User: What is the starting design, and how does it sit on its target?
The target, a CheW-like domain-containing protein from Nitrospirota: MTAGYLVFLLSGWLFGVPLGGALEIIPRRRSRRVPLAYSYVQGLIDYRGTIYPVFNLAQRLSLKVRDRIGFSAEEEQGGPEESMLLLEVSKNPFAIEVDRVSRMTKFDALAPSPAEAAGVDVQYIKGLAYEQNDEIIILDFERLFFHGS
The starting 81-residue minibinder: GKVIIEPPSNLLEAVKVPQFPRVRVDRPYTEEEMDKLVELAEEYIRKLRERTEGLEDEEEIEEKAREVFEEFKEKVLELVQ

Co-folded model of the target and the binder:
Amino acid sequence: MTAGYLVFLLSGWLFGVPLGGALEIIPRRRSRRVPLAYSYVQGLIDYRGTIYPVFNLAQRLSLKVRDRIGFSAEEEQGGPEESMLLLEVSKNPFAIEVDRVSRMTKFDALAPSPAEAAGVDVQYIKGLAYEQNDEIIILDFERLFFHGS
Amino acid sequence: GKVIIEPPSNLLEAVKVPQFPRVRVDRPYTEEEMDKLVELAEEYIRKLRERTEGLEDEEEIEEKAREVFEEFKEKVLELVQ
């Protein structure tokens, strides 16, 4: 019926990832660069014995900085700033750097996305969620990082 | 502890958009192990590109990608054991 999401801020936009794929929030840490990796691959980290490739989500999305943050994002009682999210999607562990973890929330259903949201092509968007004055973009991480489409 | 080394979830897609093999050892890695693992990851990417370059048949591409993964797996097992 309802699905839980972890909401995070990146470049002035709000995104969500299903809670079932959100493993941990840690402080940002320096990754070890892997030569020859694609441009959006920042490197590898070890976290408690699991290797996580670190992806630059903003670069993968060609995300433009929003001129201003939405009305509530900076003032919400949220998680730590300048964090790294450890995620697992389709059995693939990976990490992304985010500007801030905002909150955990639930939505009954996602609204359909227009052809693009935040400059992101709809093929990478599962849907949109709205909470108060915030538009939250639910990304398709599997398509973003694990399919060549 | 357990050692888990699994291929990318879709080997054909891994050639188009490189996906790293999944590696878990259930203990922190030493600095030396991480340095070596990065070297192995780079080797994996290089071999994946070299051995699939110019191939168009999906079955052949997948076979070559699996061979590269198995070589990587063998080396990581030796590294962490």

Reply: Structures and outcomes here are all computed, not measured. Binder Val23 and Val25 pair through their backbones with target Ile51 and Gly49. The binder's second helix lies along the target loop from Arg32 to Ala37, while its first helix and the following loop meet target Tyr38 and Phe146 to Gly148. This design is the initial baseline.

User: What does changing binder glutamate 42 to glutamine do?

Reply: The prediction stays level, so the baseline stands. On the second helix, Glu42 rests against target Pro35 and Leu36, whereas Gln42 meets Val34 and Pro35. The charge seems dispensable beside these nonpolar residues.

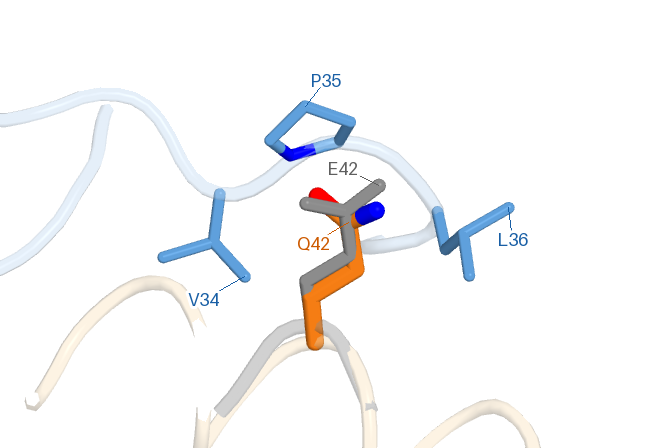
Glutamate 42 to glutamine near target Val34, Pro35 and Leu36, with the old side chain gray, the new one orange and the target blue. These views use one predicted model apiece and draw its polar contacts as dashes; some don't hold up in repeat predictions, and the text doesn't count them.

User: And glutamate 71 to aspartate?

Reply: It makes no predicted difference and is set aside. Neither side chain, on the binder's third helix, keeps hold of the target.

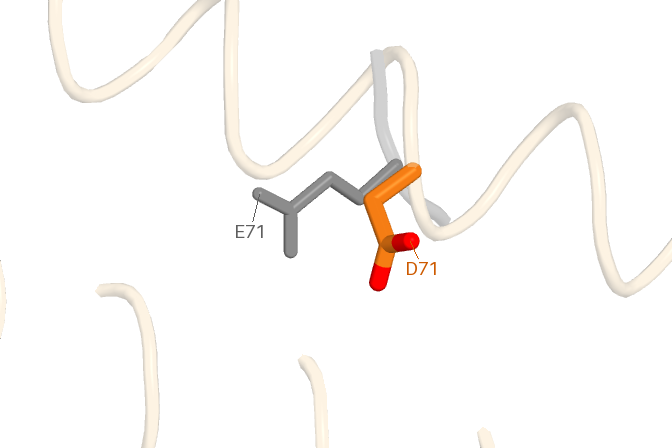
Glutamate 71 to aspartate, with no target residue near enough to draw.

User: How about glutamate 13 to leucine?

Reply: This variant comes out behind in the prediction. Glu13, on the binder's first helix, touches target His147 and hydrogen-bonds to the Gly148 backbone. Leucine keeps the touch but cannot make the bond, which probably explains the setback.

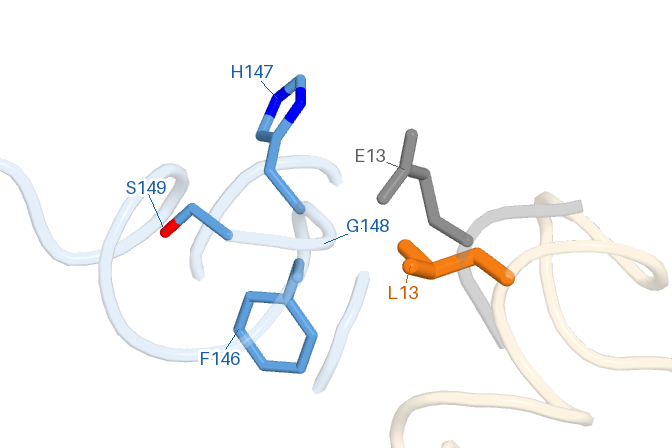
Glutamate 13 to leucine beside target Phe146 to Ser149.

User: What about proline 18 to glycine with methionine 34 to phenylalanine?

Reply: The pair ties with the baseline and is not kept. In the binder loop, Gly18 nearly loses proline's contact with target Tyr38. On the second helix, Phe34 adds target Leu44 and Ile45 to methionine's partners, Arg32, Asp46 and Ile51. A loss and a gain may cancel.

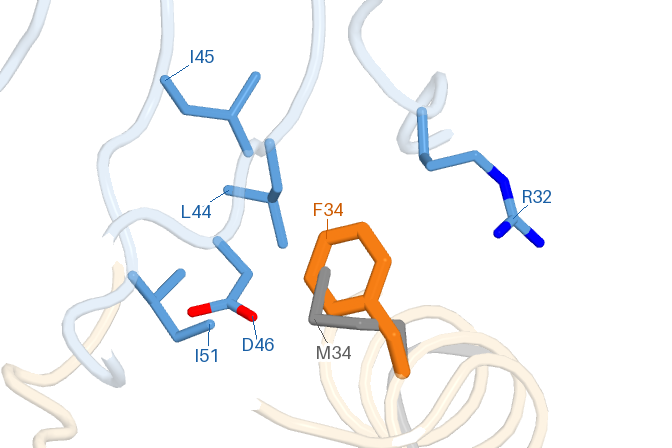
Methionine 34 to phenylalanine among target Arg32, Leu44, Ile45, Asp46 and Ile51.

User: Arginine 22 to aspartate, plus glutamate 31 to glutamine?

Reply: Together they are expected to hurt badly. On the binder strand, Asp22 still touches target Pro93 but lacks arginine's hydrogen bond to the Lys91 backbone. On the second helix, Glu31's salt bridge with target Arg32 becomes a neutral hydrogen bond. Either edit could be responsible.

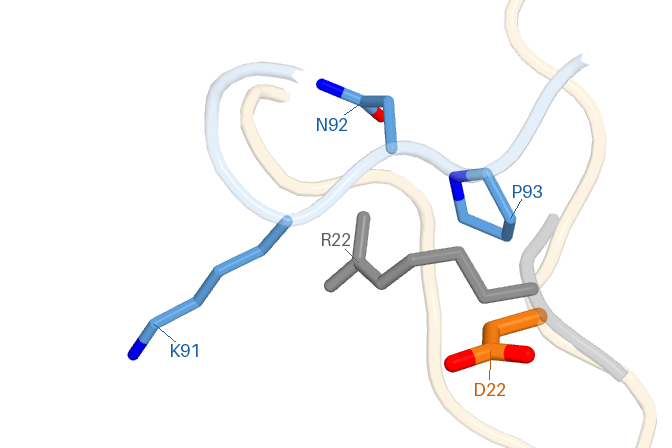
Arginine 22 to aspartate near target Lys91, Asn92 and Pro93.

User: What happens with valine 38 to tyrosine?

Reply: It falls behind in the prediction. Binder Val38, midway along the second helix, sits against target Arg32 and Val34. Tyrosine adds hydrogen bonds to the target backbone at Arg32 and Leu44, but binder Glu31 and Met34 lose their hold on Arg32. The ring may crowd that arginine.

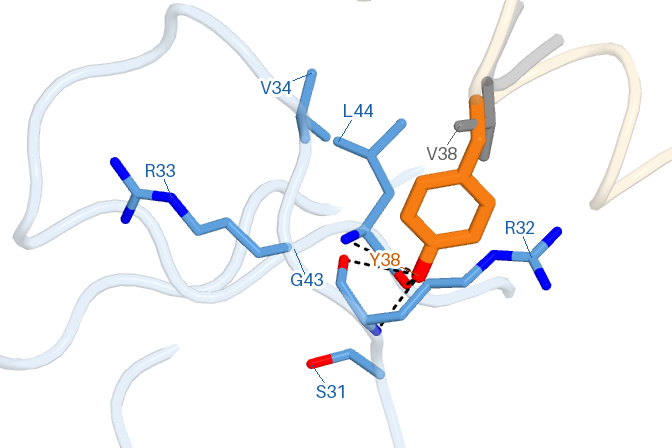
Valine 38 to tyrosine near target Arg32, Val34 and Leu44.

User: And valine 38 to glycine?

Reply: That is also expected to hurt. Glycine only grazes target Val34 and Leu44, so it probably leaves valine's space unfilled, and it tends to destabilize helices.

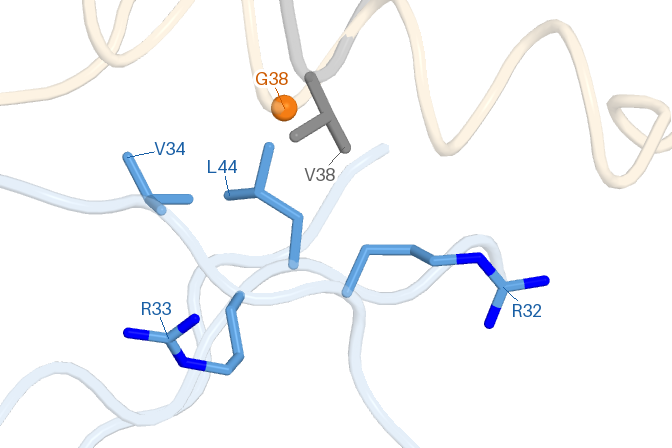
Valine 38 to glycine near target Arg32, Val34 and Leu44.

User: What about proline 18 to asparagine?

Reply: This variant comes out ahead in the prediction and becomes the baseline. Binder Asn18 keeps proline's contact with target Tyr38 and also reaches Ala37, which may fit the loop more closely. The gain comes even though binder Arg22 loses its bond to target Lys91.

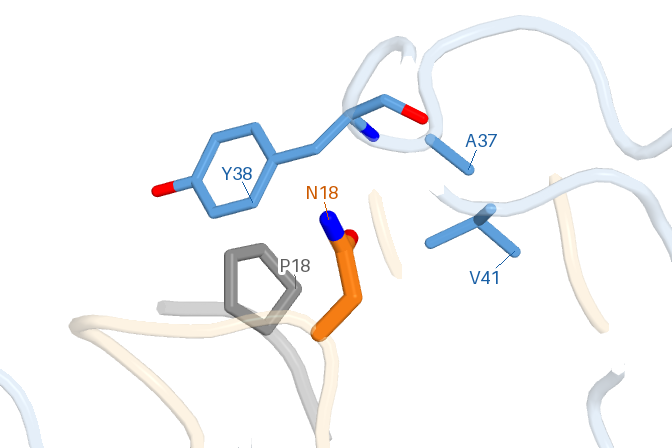
Proline 18 to asparagine beside target Ala37, Tyr38 and Val41.

User: Alanine 41 to arginine?

Reply: The prediction puts it far behind. Binder Ala41, on the second helix, faces target Val34. Arginine reaches Leu44 too, but a long, charged side chain probably suits this tight, greasy spot poorly.

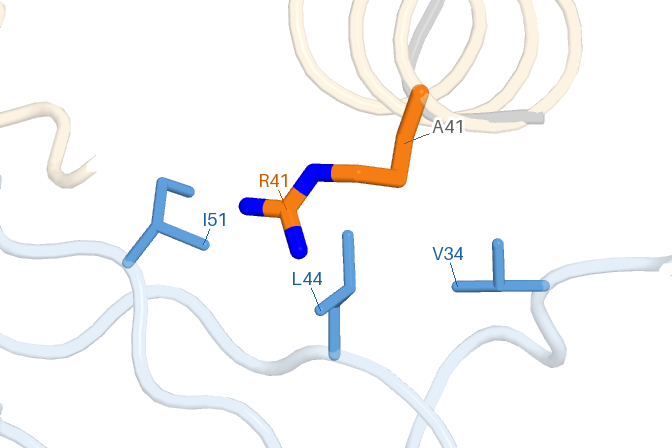
Alanine 41 to arginine near target Val34, Leu44 and Ile51.

User: How does valine 38 to threonine fare?

Reply: It is expected to hurt. Threonine has valine's shape with a hydroxyl replacing a methyl, and it retains target Arg32 but loses Val34. The site seems to need nonpolar character as well as the right size.

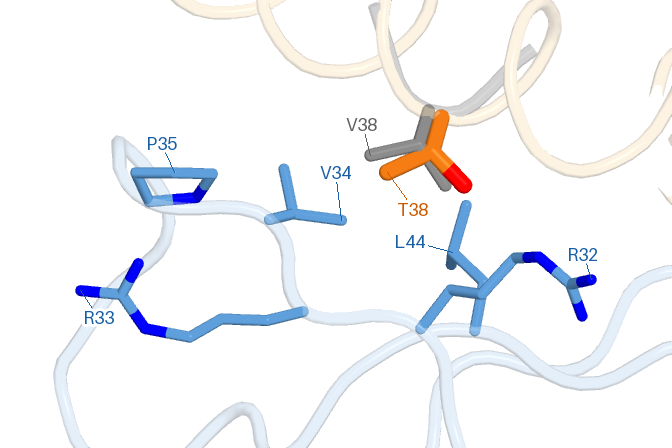
Valine 38 to threonine near target Arg32, Val34 and Leu44.

User: And glutamate 42 to phenylalanine?

Reply: In the prediction it trails the baseline. The ring meets target Pro35 and Leu36 just as glutamate does, so the contacts leave the drop unexplained.

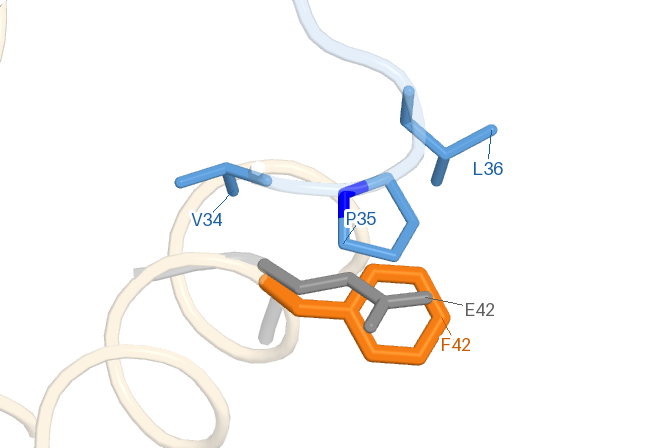
Glutamate 42 to phenylalanine beside target Val34, Pro35 and Leu36.

User: What about isoleucine 45 to leucine with arginine 49 to lysine?

Reply: The pair is expected to help, and both edits join the baseline. Further along the binder's second helix, Leu45 covers target Leu36 and Ala37 as isoleucine does, while Lys49 gives up arginine's hydrogen bond to the Leu36 backbone. Leucine may sit more comfortably in the helix, but the contacts do not explain the gain, and neither edit can take sole credit.

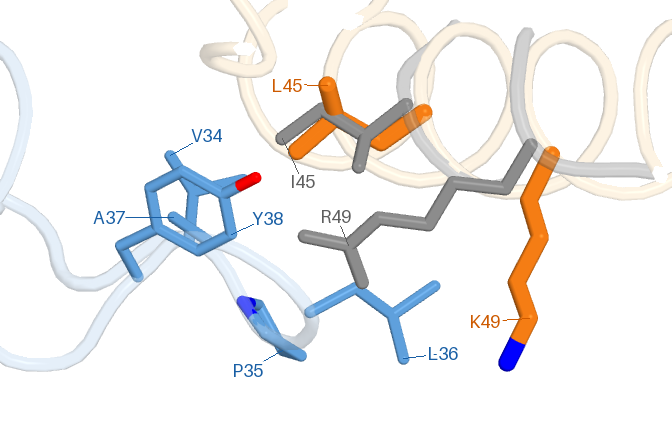
Isoleucine 45 to leucine and arginine 49 to lysine along target Val34 to Tyr38.

User: Tyrosine 29 to tryptophan?

Reply: It comes out ahead in the prediction and is carried forward. In the loop before the binder's second helix, Trp29 preserves tyrosine's backbone bond to target Asp46 and its contacts with Asp46, Gly49 and Ile51. It adds a hydrogen bond to the Gly49 backbone, and binder Met34 now reaches target Leu44 and Ile45. The larger ring may seat this region better.

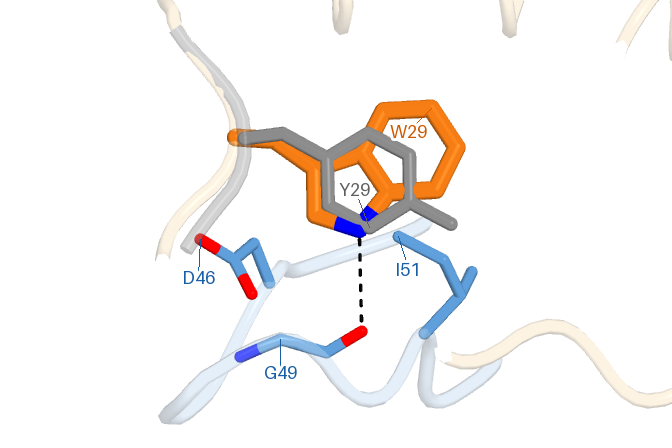
Tyrosine 29 to tryptophan against target Asp46, Gly49 and Ile51.

User: Then tryptophan 29 to arginine, with valine 38 to isoleucine?

Reply: This variant lands far behind in the prediction. Binder Arg29 forms a salt bridge with target Asp46 but loses the backbone bond to it and the contact with Ile51. Binder Ile38 extends valine's contacts to target Leu44. Losing the ring is a plausible cause, though added bulk at the sensitive position 38 could contribute.

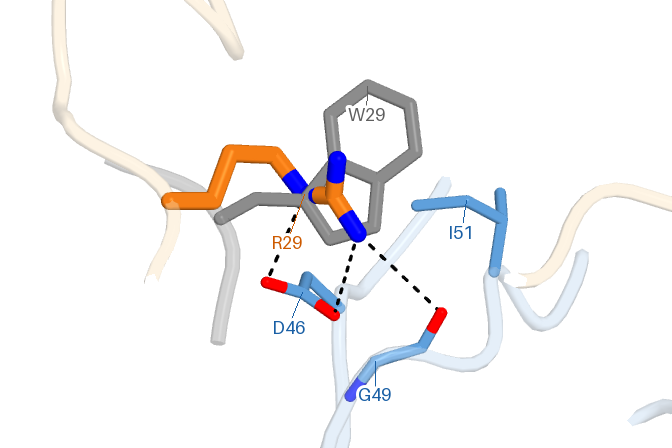
Tryptophan 29 to arginine near target Asp46, Gly49 and Ile51.

User: Phenylalanine 20 to methionine, with tryptophan 29 to phenylalanine?

Reply: The predicted result is about even, and the baseline stays. In the loop before the binder strand, Met20 keeps target Val34 and Leu44 but loses Val41 and Pro53. Binder Phe29 retains tryptophan's contacts except the hydrogen bond to target Gly49, suggesting that the ring matters more than that bond.

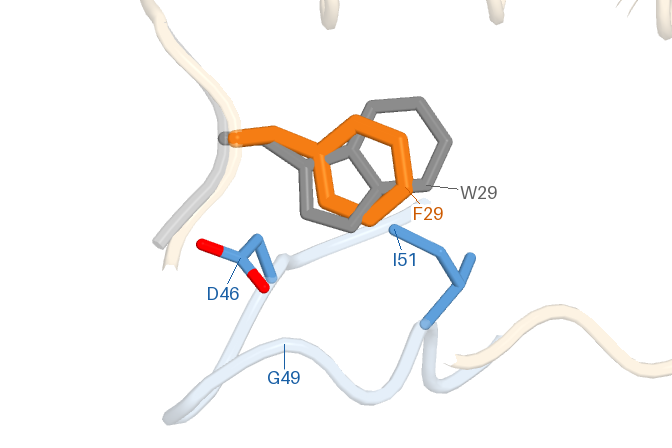
Tryptophan 29 to phenylalanine against target Asp46, Gly49 and Ile51.

User: And glutamate 42 to threonine?

Reply: It is expected neither to help nor to hurt, and is not kept. Threonine touches target Pro35 and Leu36 like glutamate, again suggesting that the charge is optional.

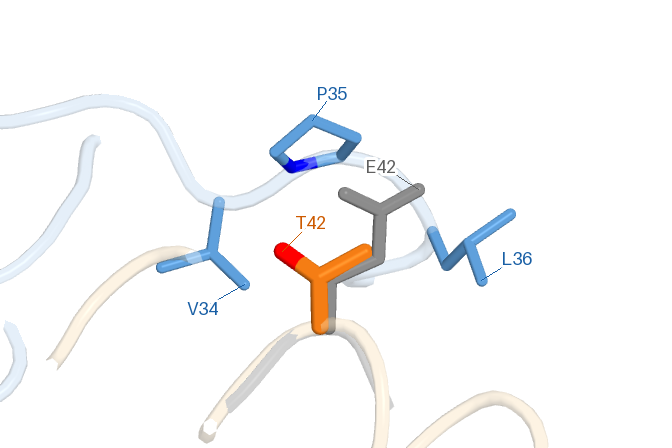
Glutamate 42 to threonine beside target Val34, Pro35 and Leu36.

User: Which design is best overall?

Reply: The one combining proline 18 to asparagine, tyrosine 29 to tryptophan, isoleucine 45 to leucine and arginine 49 to lysine. It comes out far ahead of the start in the prediction, with a confidently modelled interface.
Its sequence: GKVIIEPPSNLLEAVKVNQFPRVRVDRPWTEEEMDKLVELAEEYLRKLKERTEGLEDEEEIEEKAREVFEEFKEKVLELVQ

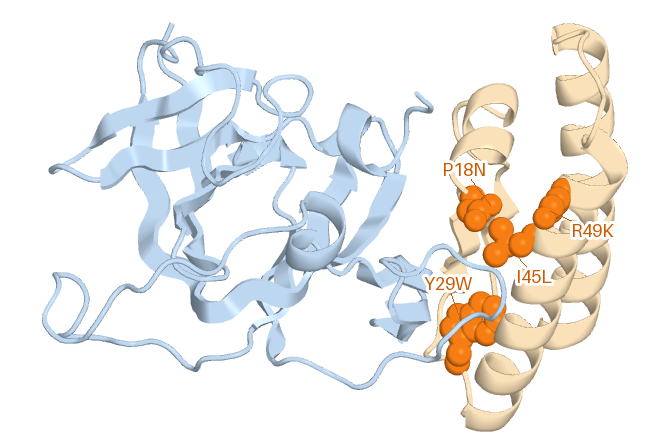
The final complex, with the target pale blue, the binder pale orange and the changed side chains as orange spheres.

User: So what does this target want from a binder?

Reply: The predictions favor keeping the backbone pairing with target Gly49 and Ile51, flanked by an aromatic ring at binder 29 and nonpolar side chains at 20 and 34. Facing target Val34, they favor valine at binder 38 and alanine at 41, with Leu45, accompanied by Lys49, over target Leu36 and Ala37. Binder Asn18 suits target Tyr38, Glu13 bonds to target Gly148, and Glu31 and Asp35 complement target Arg32. Binder 42 accepts glutamate, glutamine or threonine.

They disfavor leucine at binder 13, tyrosine, glycine or threonine at 38, arginine at 41 and phenylalanine at 42, as well as Asp22 paired with Gln31 and Arg29 paired with Ile38. Fit appears to matter more than simply adding contacts.